# Editing a minibinder against a Bacillus DUF5082 protein

The starting design is a helical, 76-residue minibinder that lays its second and third helices against the helices of its target, a DUF5082 domain-containing protein from Bacillus.

Target sequence: MFGEMLGLSFVKTQLSLKKENLEDLKACKTNLKNIQQEFLESKDKITEPALSSDTWQGSLANKFEFIRDEINTEYQDLKGKQLNEVITKIEDKINTLIDDIDGLKNQITSIEKEIEKQKNKNSHR

Starting design: MNKLFELVKKEGEIMFEELKESVDNPDLKEIAEELEDIFYKNGGNPEAQLFIIKAVAKLLQFFIQIKKKRKKRRRR

The predicted pose of the binder on its target:
């Protein structure tokens, strides 16, 4: 009885910590996905207004347009590939935490059943 | 131009250090390090680095508010 109650307290503490970590990872994933969506909206603004030759002296306007295209290409890679790699790592960690939490819940159920069996052996009602 | 790149670099370094100190979760510390790697990978692109700084700032605000919530529940 006493050892089983200590084990229950330890496992419940681990479950609470894992649930907090899971909430944090889910929130991180949601925030990163929201930031990705903001970039989809910002991409439209980055490509507007387009530079024209009459707003710049010709060769400077052409140089700026080339640099802008390079920056936009790197920006798309960051938004797509690089950020998705991070989101995928978060998803993997979330799945590991879900498995850990399920294991801890099963341990708690087993310990609680054992404690209930001992209480029923000792009680008359 | 060089001054802008240096300011963006310095701001990113400060924010990533603060992000890693703000999280107690080891998995989130690893994610912060991945975001830091992306920041330095984009060292020639200040717009990409500023995006990462915006992302870090939003995550910092969020984790600071989560810590405040958990302190309140622990006291009550």
């Amino acid at each position: 009885m006493f050892g089983e109650m200590l084990g229950l307290s330890f496992v419940k503490t681990q479950l609470s910590l894992k649930k907090e970590n899971l909430e944090d990872l889910k929130a991180c994933k949601t925030n990163l996905k929201n930031i990705q969506q903001e970039f989809l909206e910002s991409k439209d603004k980055i490509t507007e207004p387009a530079l024209s030759s009459d707003t710049w002296q010709g060769s400077l306007a052409n140089k700026f347009e080339f640099i802008r295209d390079e920056i936009n290409t790197e920006y798309q890679d960051l938004k797509g590939k690089q950020l998705n790699e991070v989101i995928t790592k978060i998803e993997d960690k979330i799945n590991t935490l879900i498995d850990d939490i399920d294991g801890l819940k099963n341990q708690i159920t087993s310990i609680e059943k054992e404690i209930e069996k001992q209480k029923n052996k000792n009680s008359h009602r | 131009m060089n001054k802008l790149f240096e300011l963006v670099k310095k701001e990113g370094e400060i924010m990533f250090e603060e992000l890693k100190e703000s999280v107690d979760n080891p998995d989130l510390k690893e994610i912060a390090e991945e975001l830091e790697d992306i920041f330095y990978k984009n060292g020639g692109n200040p717009e990409a680095q500023l995006f990462i700084i915006k992302a870090v700032a939003k995550l910092l605000q969020f984790f600071i508010q989560i810590k405040k919530k958990r302190k309140k529940r622990r006291r009550r």

Every structure and binding effect described here is computed, not measured.

Binder Leu28, Ile31, Phe51 and Ile52 rest on a nonpolar strip that includes target Leu25, Cys28, Phe39, Leu78 and Ile90. Around it, binder Asp27, Glu30 and Glu34 pair with target lysines, while binder Lys58 and Arg70 meet acidic side chains. Edits are always to the binder, and each trial starts from the incumbent, the best design so far.

## Trial 1

Q: True or false: Asp27 to Tyr with Asn45 to Lys outperforms the starting design.

A: True, predicted binding improves, and this becomes the incumbent. Tyr27 gives up a salt bridge to target Lys93 but spreads its ring over target Asn21, Leu25, Lys93 and Leu97 and hydrogen-bonds to target Lys18. Lys45 lies against target Glu74, replacing a hydrogen bond. Extra buried surface may explain the gain, though neither edit is tested alone.

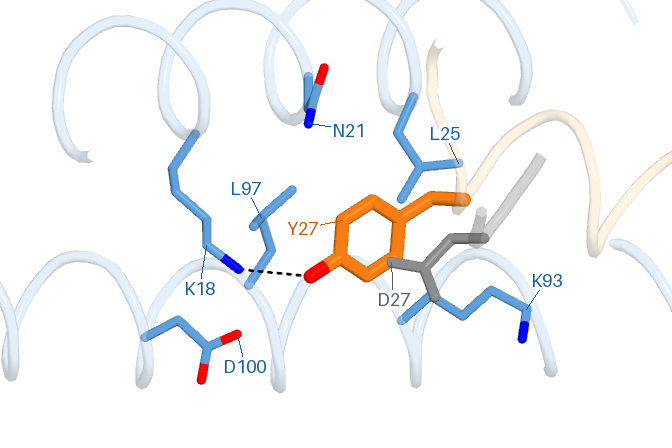
Asp27 to Tyr near target Lys18, Leu25 and Lys93, with the old side chain gray, the new one orange and target residues blue. Dashes in these pictures mark polar contacts in a single prediction; the text goes by what most predictions agree on, which may be fewer bonds.

## Trial 2

Q: What is the expected affinity change for Lys69 to Arg?

A: None to speak of, so the incumbent stays. The salt bridge moves from target Glu23 to target Asp24, apparently an even exchange.

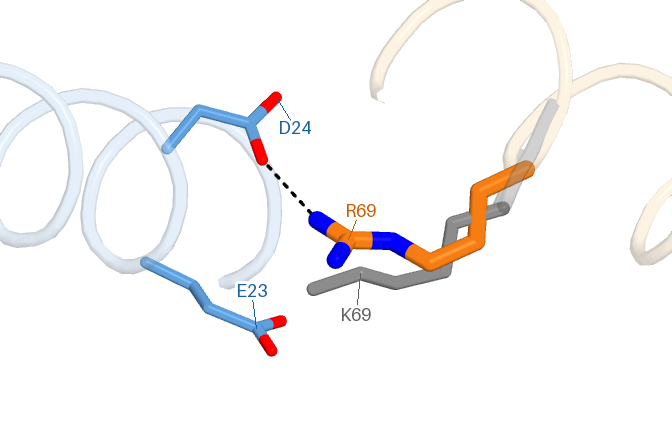
Lys69 to Arg beside target Glu23 and Asp24.

## Trial 3

Q: Is binding worse or better with Glu34 to Lys and Phe62 to Ser?

A: Worse, by prediction. Lys34 still touches target Lys89, but like charges replace a salt bridge. Ser62 hydrogen-bonds to target Asn31, whereas the ring covered target Ala27, Cys28 and Asn31. Either loss could be responsible.

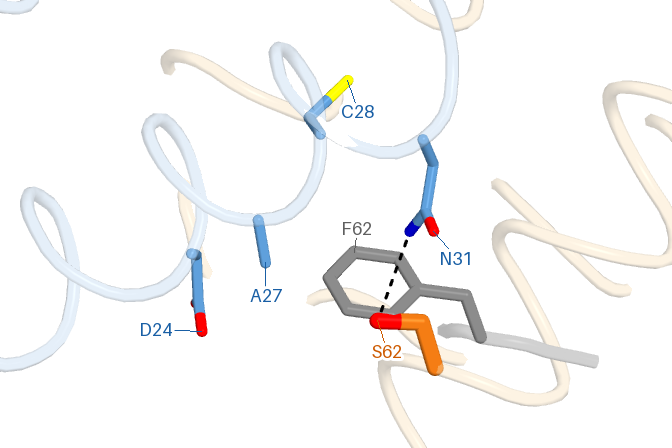
Phe62 to Ser beside target Ala27, Cys28 and Asn31.

## Trial 4

Q: Leu28 to Arg with Phe63 to Thr: good idea or bad idea for binding?

A: Predicted binding drops sharply, so a bad idea. Leu28 sits on target Leu25 and Cys28, and Phe63 grazes that cysteine. The variant cannot be placed reliably on the target, so its contacts are unknown. Forcing a charge onto a nonpolar patch is a plausible cause.

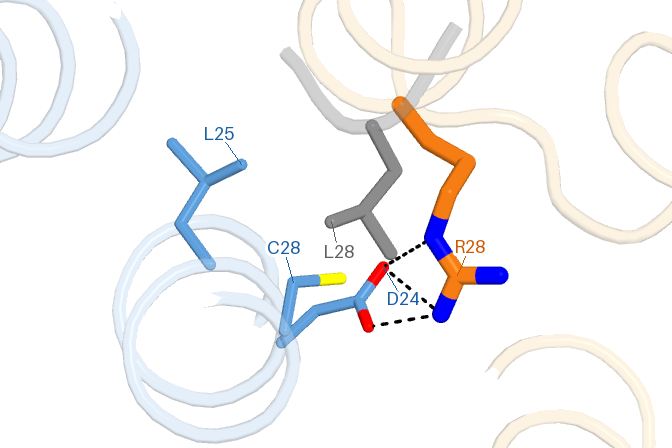
Leu28 to Arg near target Asp24, Leu25 and Cys28.

## Trial 5

Q: Do Glu30 to Asp, Lys45 to Glu and Ala55 to Lys make the binder stickier?

A: No, it is modelled as less sticky. The shorter Asp30 keeps the salt bridge to target Lys93 but loses the packing. Glu45 leaves target Glu74, perhaps repelled. Lys55 pairs with target Glu38, yet brings a charge near nonpolar target Ile35. Their effects cannot be separated.

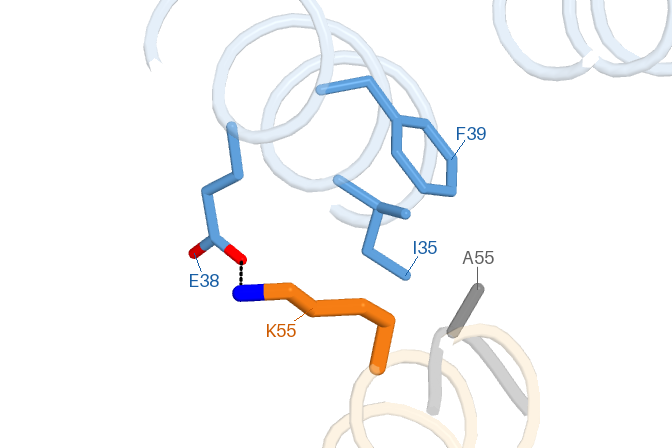
Ala55 to Lys beside target Ile35, Glu38 and Phe39.

## Trial 6

Q: How does Arg73 to Leu fare against the incumbent?

A: About equally in predicted binding, so it is not kept. Leucine loses the salt bridge to target Glu23 and finds no lasting contact, suggesting that this outlying charge pair contributes little.

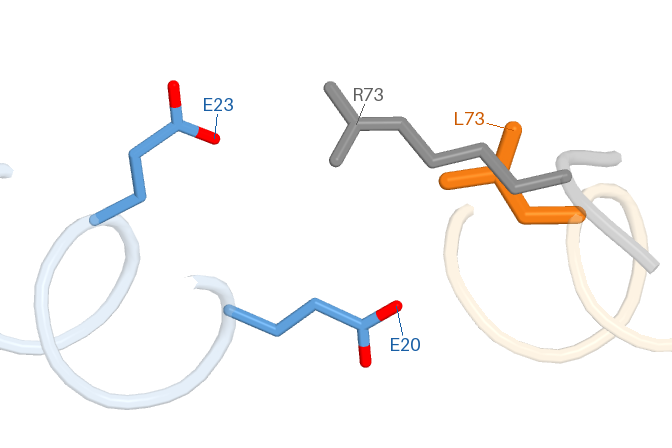
Arg73 to Leu near target Glu20 and Glu23.

## Trial 7

Q: True or false: Ile38 to Leu, Lys41 to Arg and Ala55 to Ile together outperform the incumbent.

A: True, computed binding improves, and all three carry forward. Leu38 keeps target Gln82 and trades target Val86 for Leu78. Arg41 forms a salt bridge with target Glu85, which lysine only brushed. Ile55 extends beyond alanine's contact with target Phe39 to reach target Ile35 and Leu83. Fuller nonpolar packing and the new charge pair may both help.

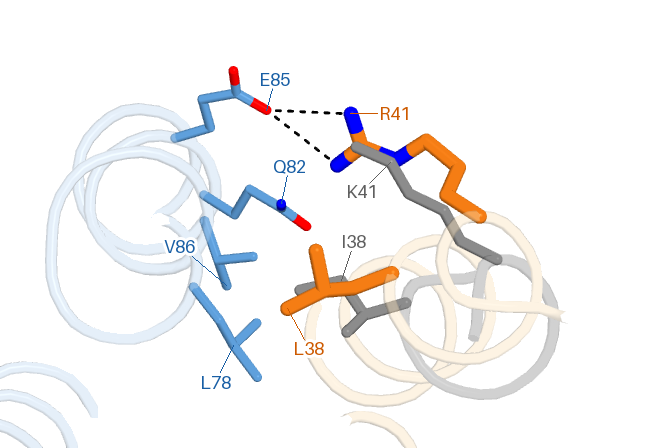
Ile38 to Leu and Lys41 to Arg beside target Leu78, Gln82, Glu85 and Val86.

## Trial 8

Q: What affinity change is expected from Tyr27 to Gly, Lys58 to Ile and Arg73 to Asn?

A: A decrease. Glycine surrenders the ring's packing against target Asn21, Leu25 and Leu97, and may loosen the helix. Ile58 still meets target Ile35 but cannot pair with target Glu38, and Asn73 lets go of target Glu20. Since Arg73 was dispensable earlier, the other edits are likelier causes.

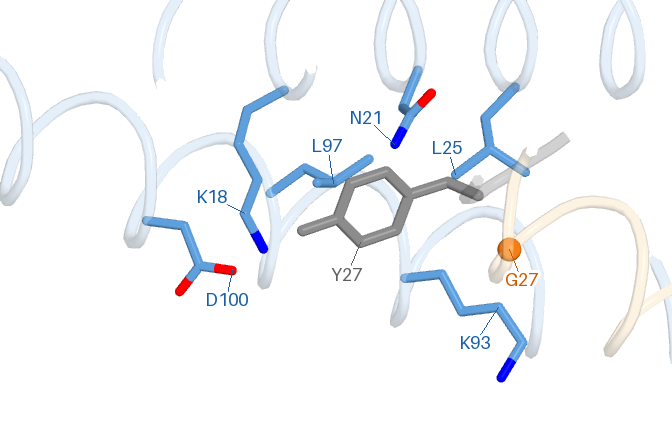
Tyr27 to Gly near target Asn21, Leu25 and Leu97.

## Trial 9

Q: Is binding worse or better with Arg70 to Glu?

A: Neither; predicted binding holds, and the incumbent stays. Arginine's salt bridges to target Glu20, Glu23 and Asp24 give way to a like charge near that aspartate. Binder Lys69 and Arg73 now pair with target Asp24, which may compensate.

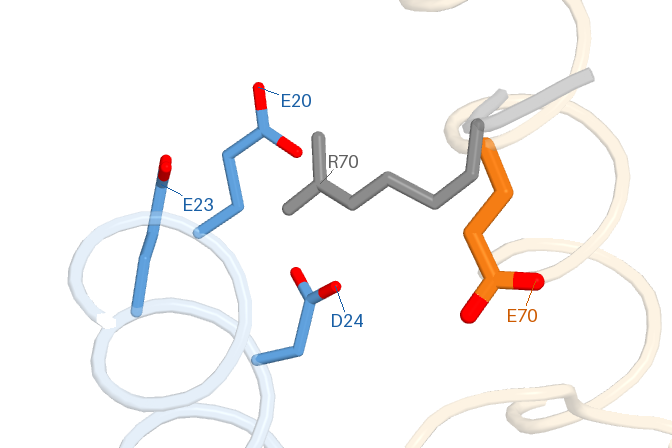
Arg70 to Glu beside target Glu20, Glu23 and Asp24.

## Trial 10

Q: Phe62 to Met with Arg70 to Ile: good idea or bad idea?

A: Bad idea; modelled binding drops. Met62 keeps target Cys28 and Asn31 but misses target Ala27, and Ile70 disengages from the acidic patch. Position 70 tolerated glutamate, which hints that the lost ring matters without proving it.

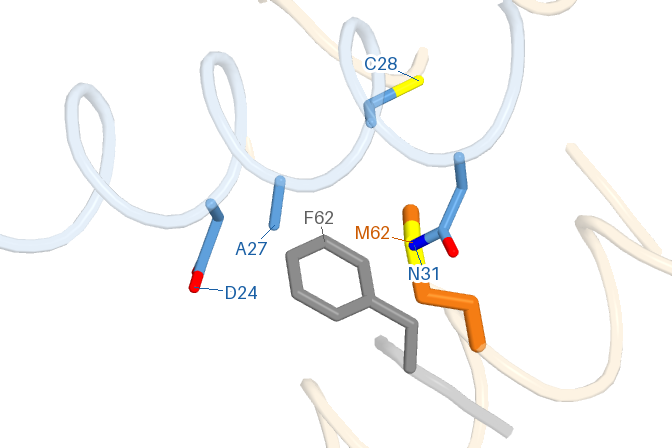
Phe62 to Met beside target Ala27, Cys28 and Asn31.

## Trial 11

Q: Do Glu11 to Gln, Lys58 to Ser and Arg70 to Tyr make the binder stickier?

A: No, it is predicted to be less sticky. Position 11 has no stable contact either way. Tyr70 swaps arginine's salt bridges for packing and a hydrogen bond with target Asp24. Ser58 loses the bridge to target Glu38, a loss shared with trial 8 and a possible cause in both.

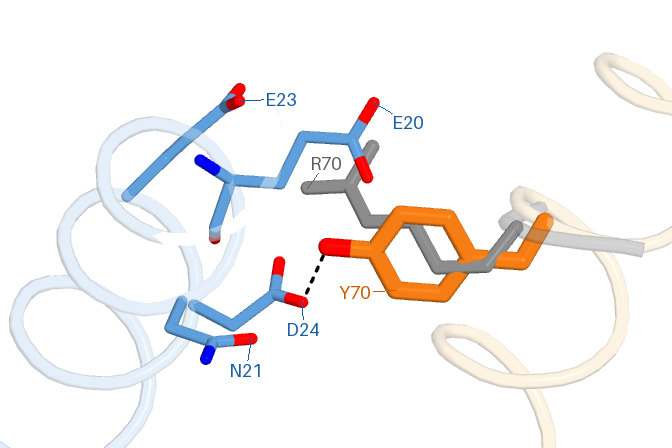
Arg70 to Tyr beside target Glu20 and Asp24.

## Trial 12

Q: How does Leu28 to Phe with Leu50 to Met fare?

A: It fares worse in computed binding. Phe28 retains target Asp24 and Cys28 but loses target Leu25, and binder Asn25, Ile31 and Phe63 also shed contacts. Position 50 has no steady partner before or after. The ring may fit poorly where leucine nestles.

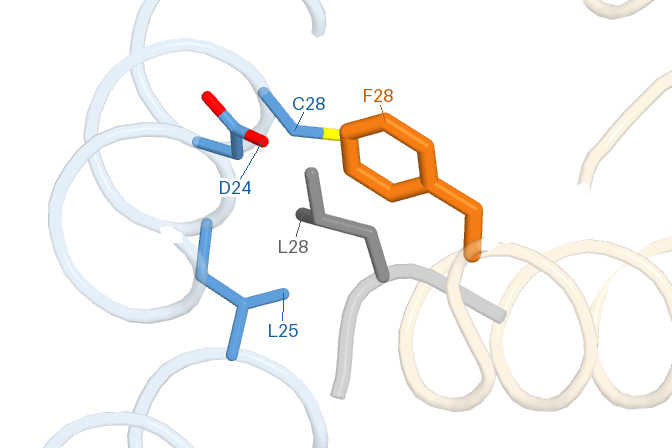
Leu28 to Phe beside target Asp24, Leu25 and Cys28.

## Trial 13

Q: True or false: Phe51 to Met with Arg70 to Lys outperforms the incumbent.

A: False, the prediction is a tie, and neither edit is kept. Flexible, nonpolar Met51 covers target Phe39, Tyr75, Leu78 and Lys79, as phenylalanine does. Lys70 retains only the salt bridge to target Asp24.

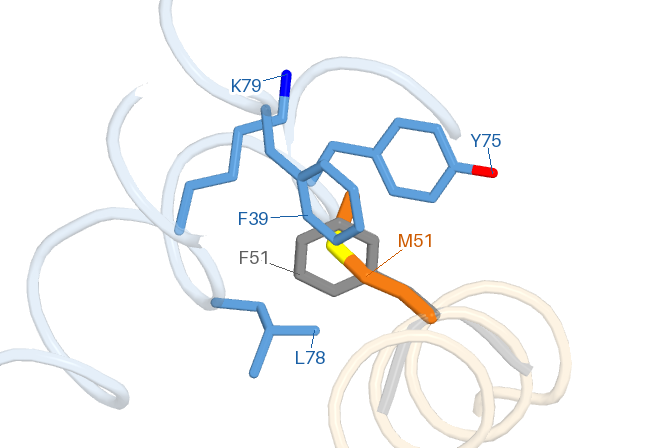
Phe51 to Met among target Phe39, Tyr75, Leu78 and Lys79.

## Trial 14

Q: What is the expected affinity change for Ile31 to Val?

A: An increase, giving a new incumbent. Valine stays on target Ile90, leaves target Lys93 and picks up target Cys28, while binder Tyr27 regains its hydrogen bond to target Lys18. The smaller side chain may let the helix settle more comfortably.

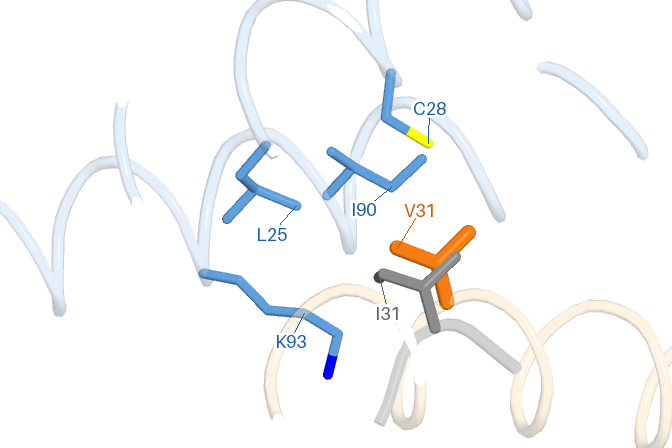
Ile31 to Val near target Cys28, Ile90 and Lys93.

## Trial 15

Q: Is binding worse or better with Ala48 to Leu?

A: Better, as modelled, and the edit carries forward. Alanine hardly reaches target Leu78, whereas leucine presses against target Glu74, Tyr75 and Leu78. Filling that space appears to outweigh a lost hydrogen bond between binder Asn42 and target Gln82.

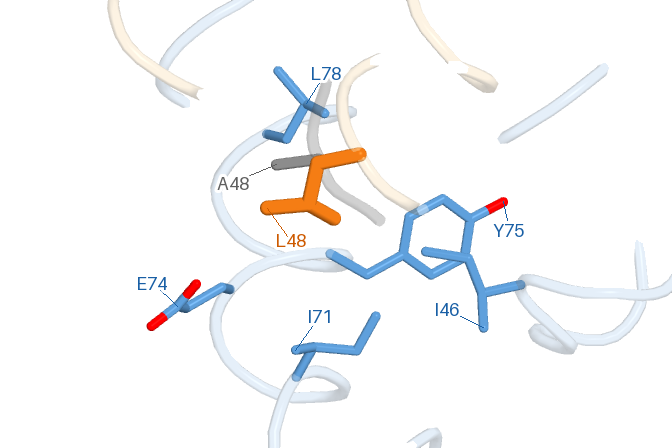
Ala48 to Leu beside target Glu74, Tyr75 and Leu78.

## Trial 16

Q: Leu50 to Phe with Arg73 to Tyr: good idea or bad idea?

A: Neither, really; predicted binding holds steady, and the incumbent stays. Leu50 now rests on target Leu60 and Phe64, and phenylalanine meets the same partners. Tyr73 gives up only faint contact with target Glu20 and Glu23.

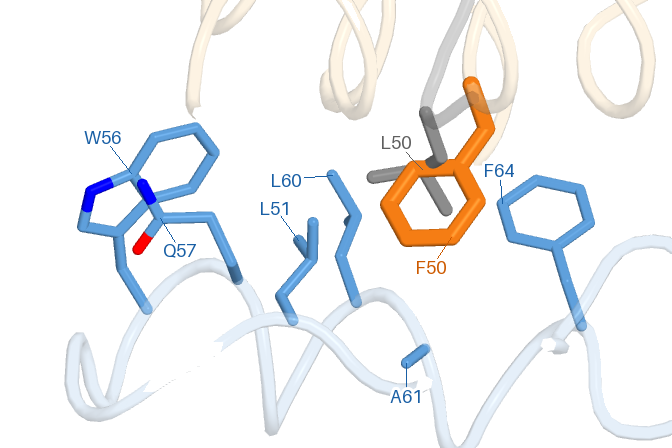
Leu50 to Phe near target Leu60 and Phe64.

## The final design

The best design comes from trial 15. It carries Asp27 to Tyr, Ile31 to Val, Ile38 to Leu, Lys41 to Arg, Asn45 to Lys, Ala48 to Leu and Ala55 to Ile. Its interface is confidently modelled, and it is predicted to bind far better than the start.

Final sequence: MNKLFELVKKEGEIMFEELKESVDNPYLKEVAEELEDLFYRNGGKPELQLFIIKIVAKLLQFFIQIKKKRKKRRRR

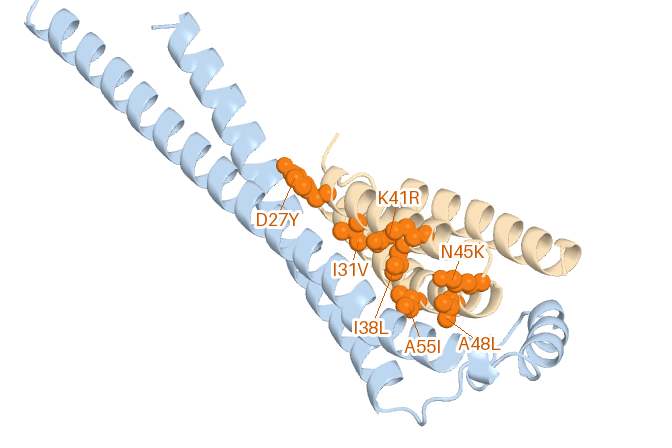
The final complex, with the target pale blue, the binder pale orange and side chains that differ from the start as orange spheres.

## What this target wants

The predictions favor nonpolar side chains sized to their sites. The clearest evidence comes from single edits: a smaller valine at binder position 31 and a larger leucine at 48. Binder Tyr27, Leu28, Leu38, Ile55 and Phe62 also carry the interface, though their support comes from grouped edits. Position 51 appears to accept phenylalanine or methionine.

Around this core, the favored designs match charges: binder Glu30 and Glu34 face target Lys93 and Lys89, while binder Arg41, Lys45 and Lys58 face target Glu85, Glu74 and Glu38. Binder positions 69, 70 and 73 each tolerate the substitution tried alone there.

With the caution that these edits came in groups, the predictions argue against losing the rings at binder positions 27 and 62, reversing the charges at 34 and 45, or removing the charge at 58. They also disfavor lysine at 55, phenylalanine at 28 and, above all, arginine at 28 combined with threonine at 63.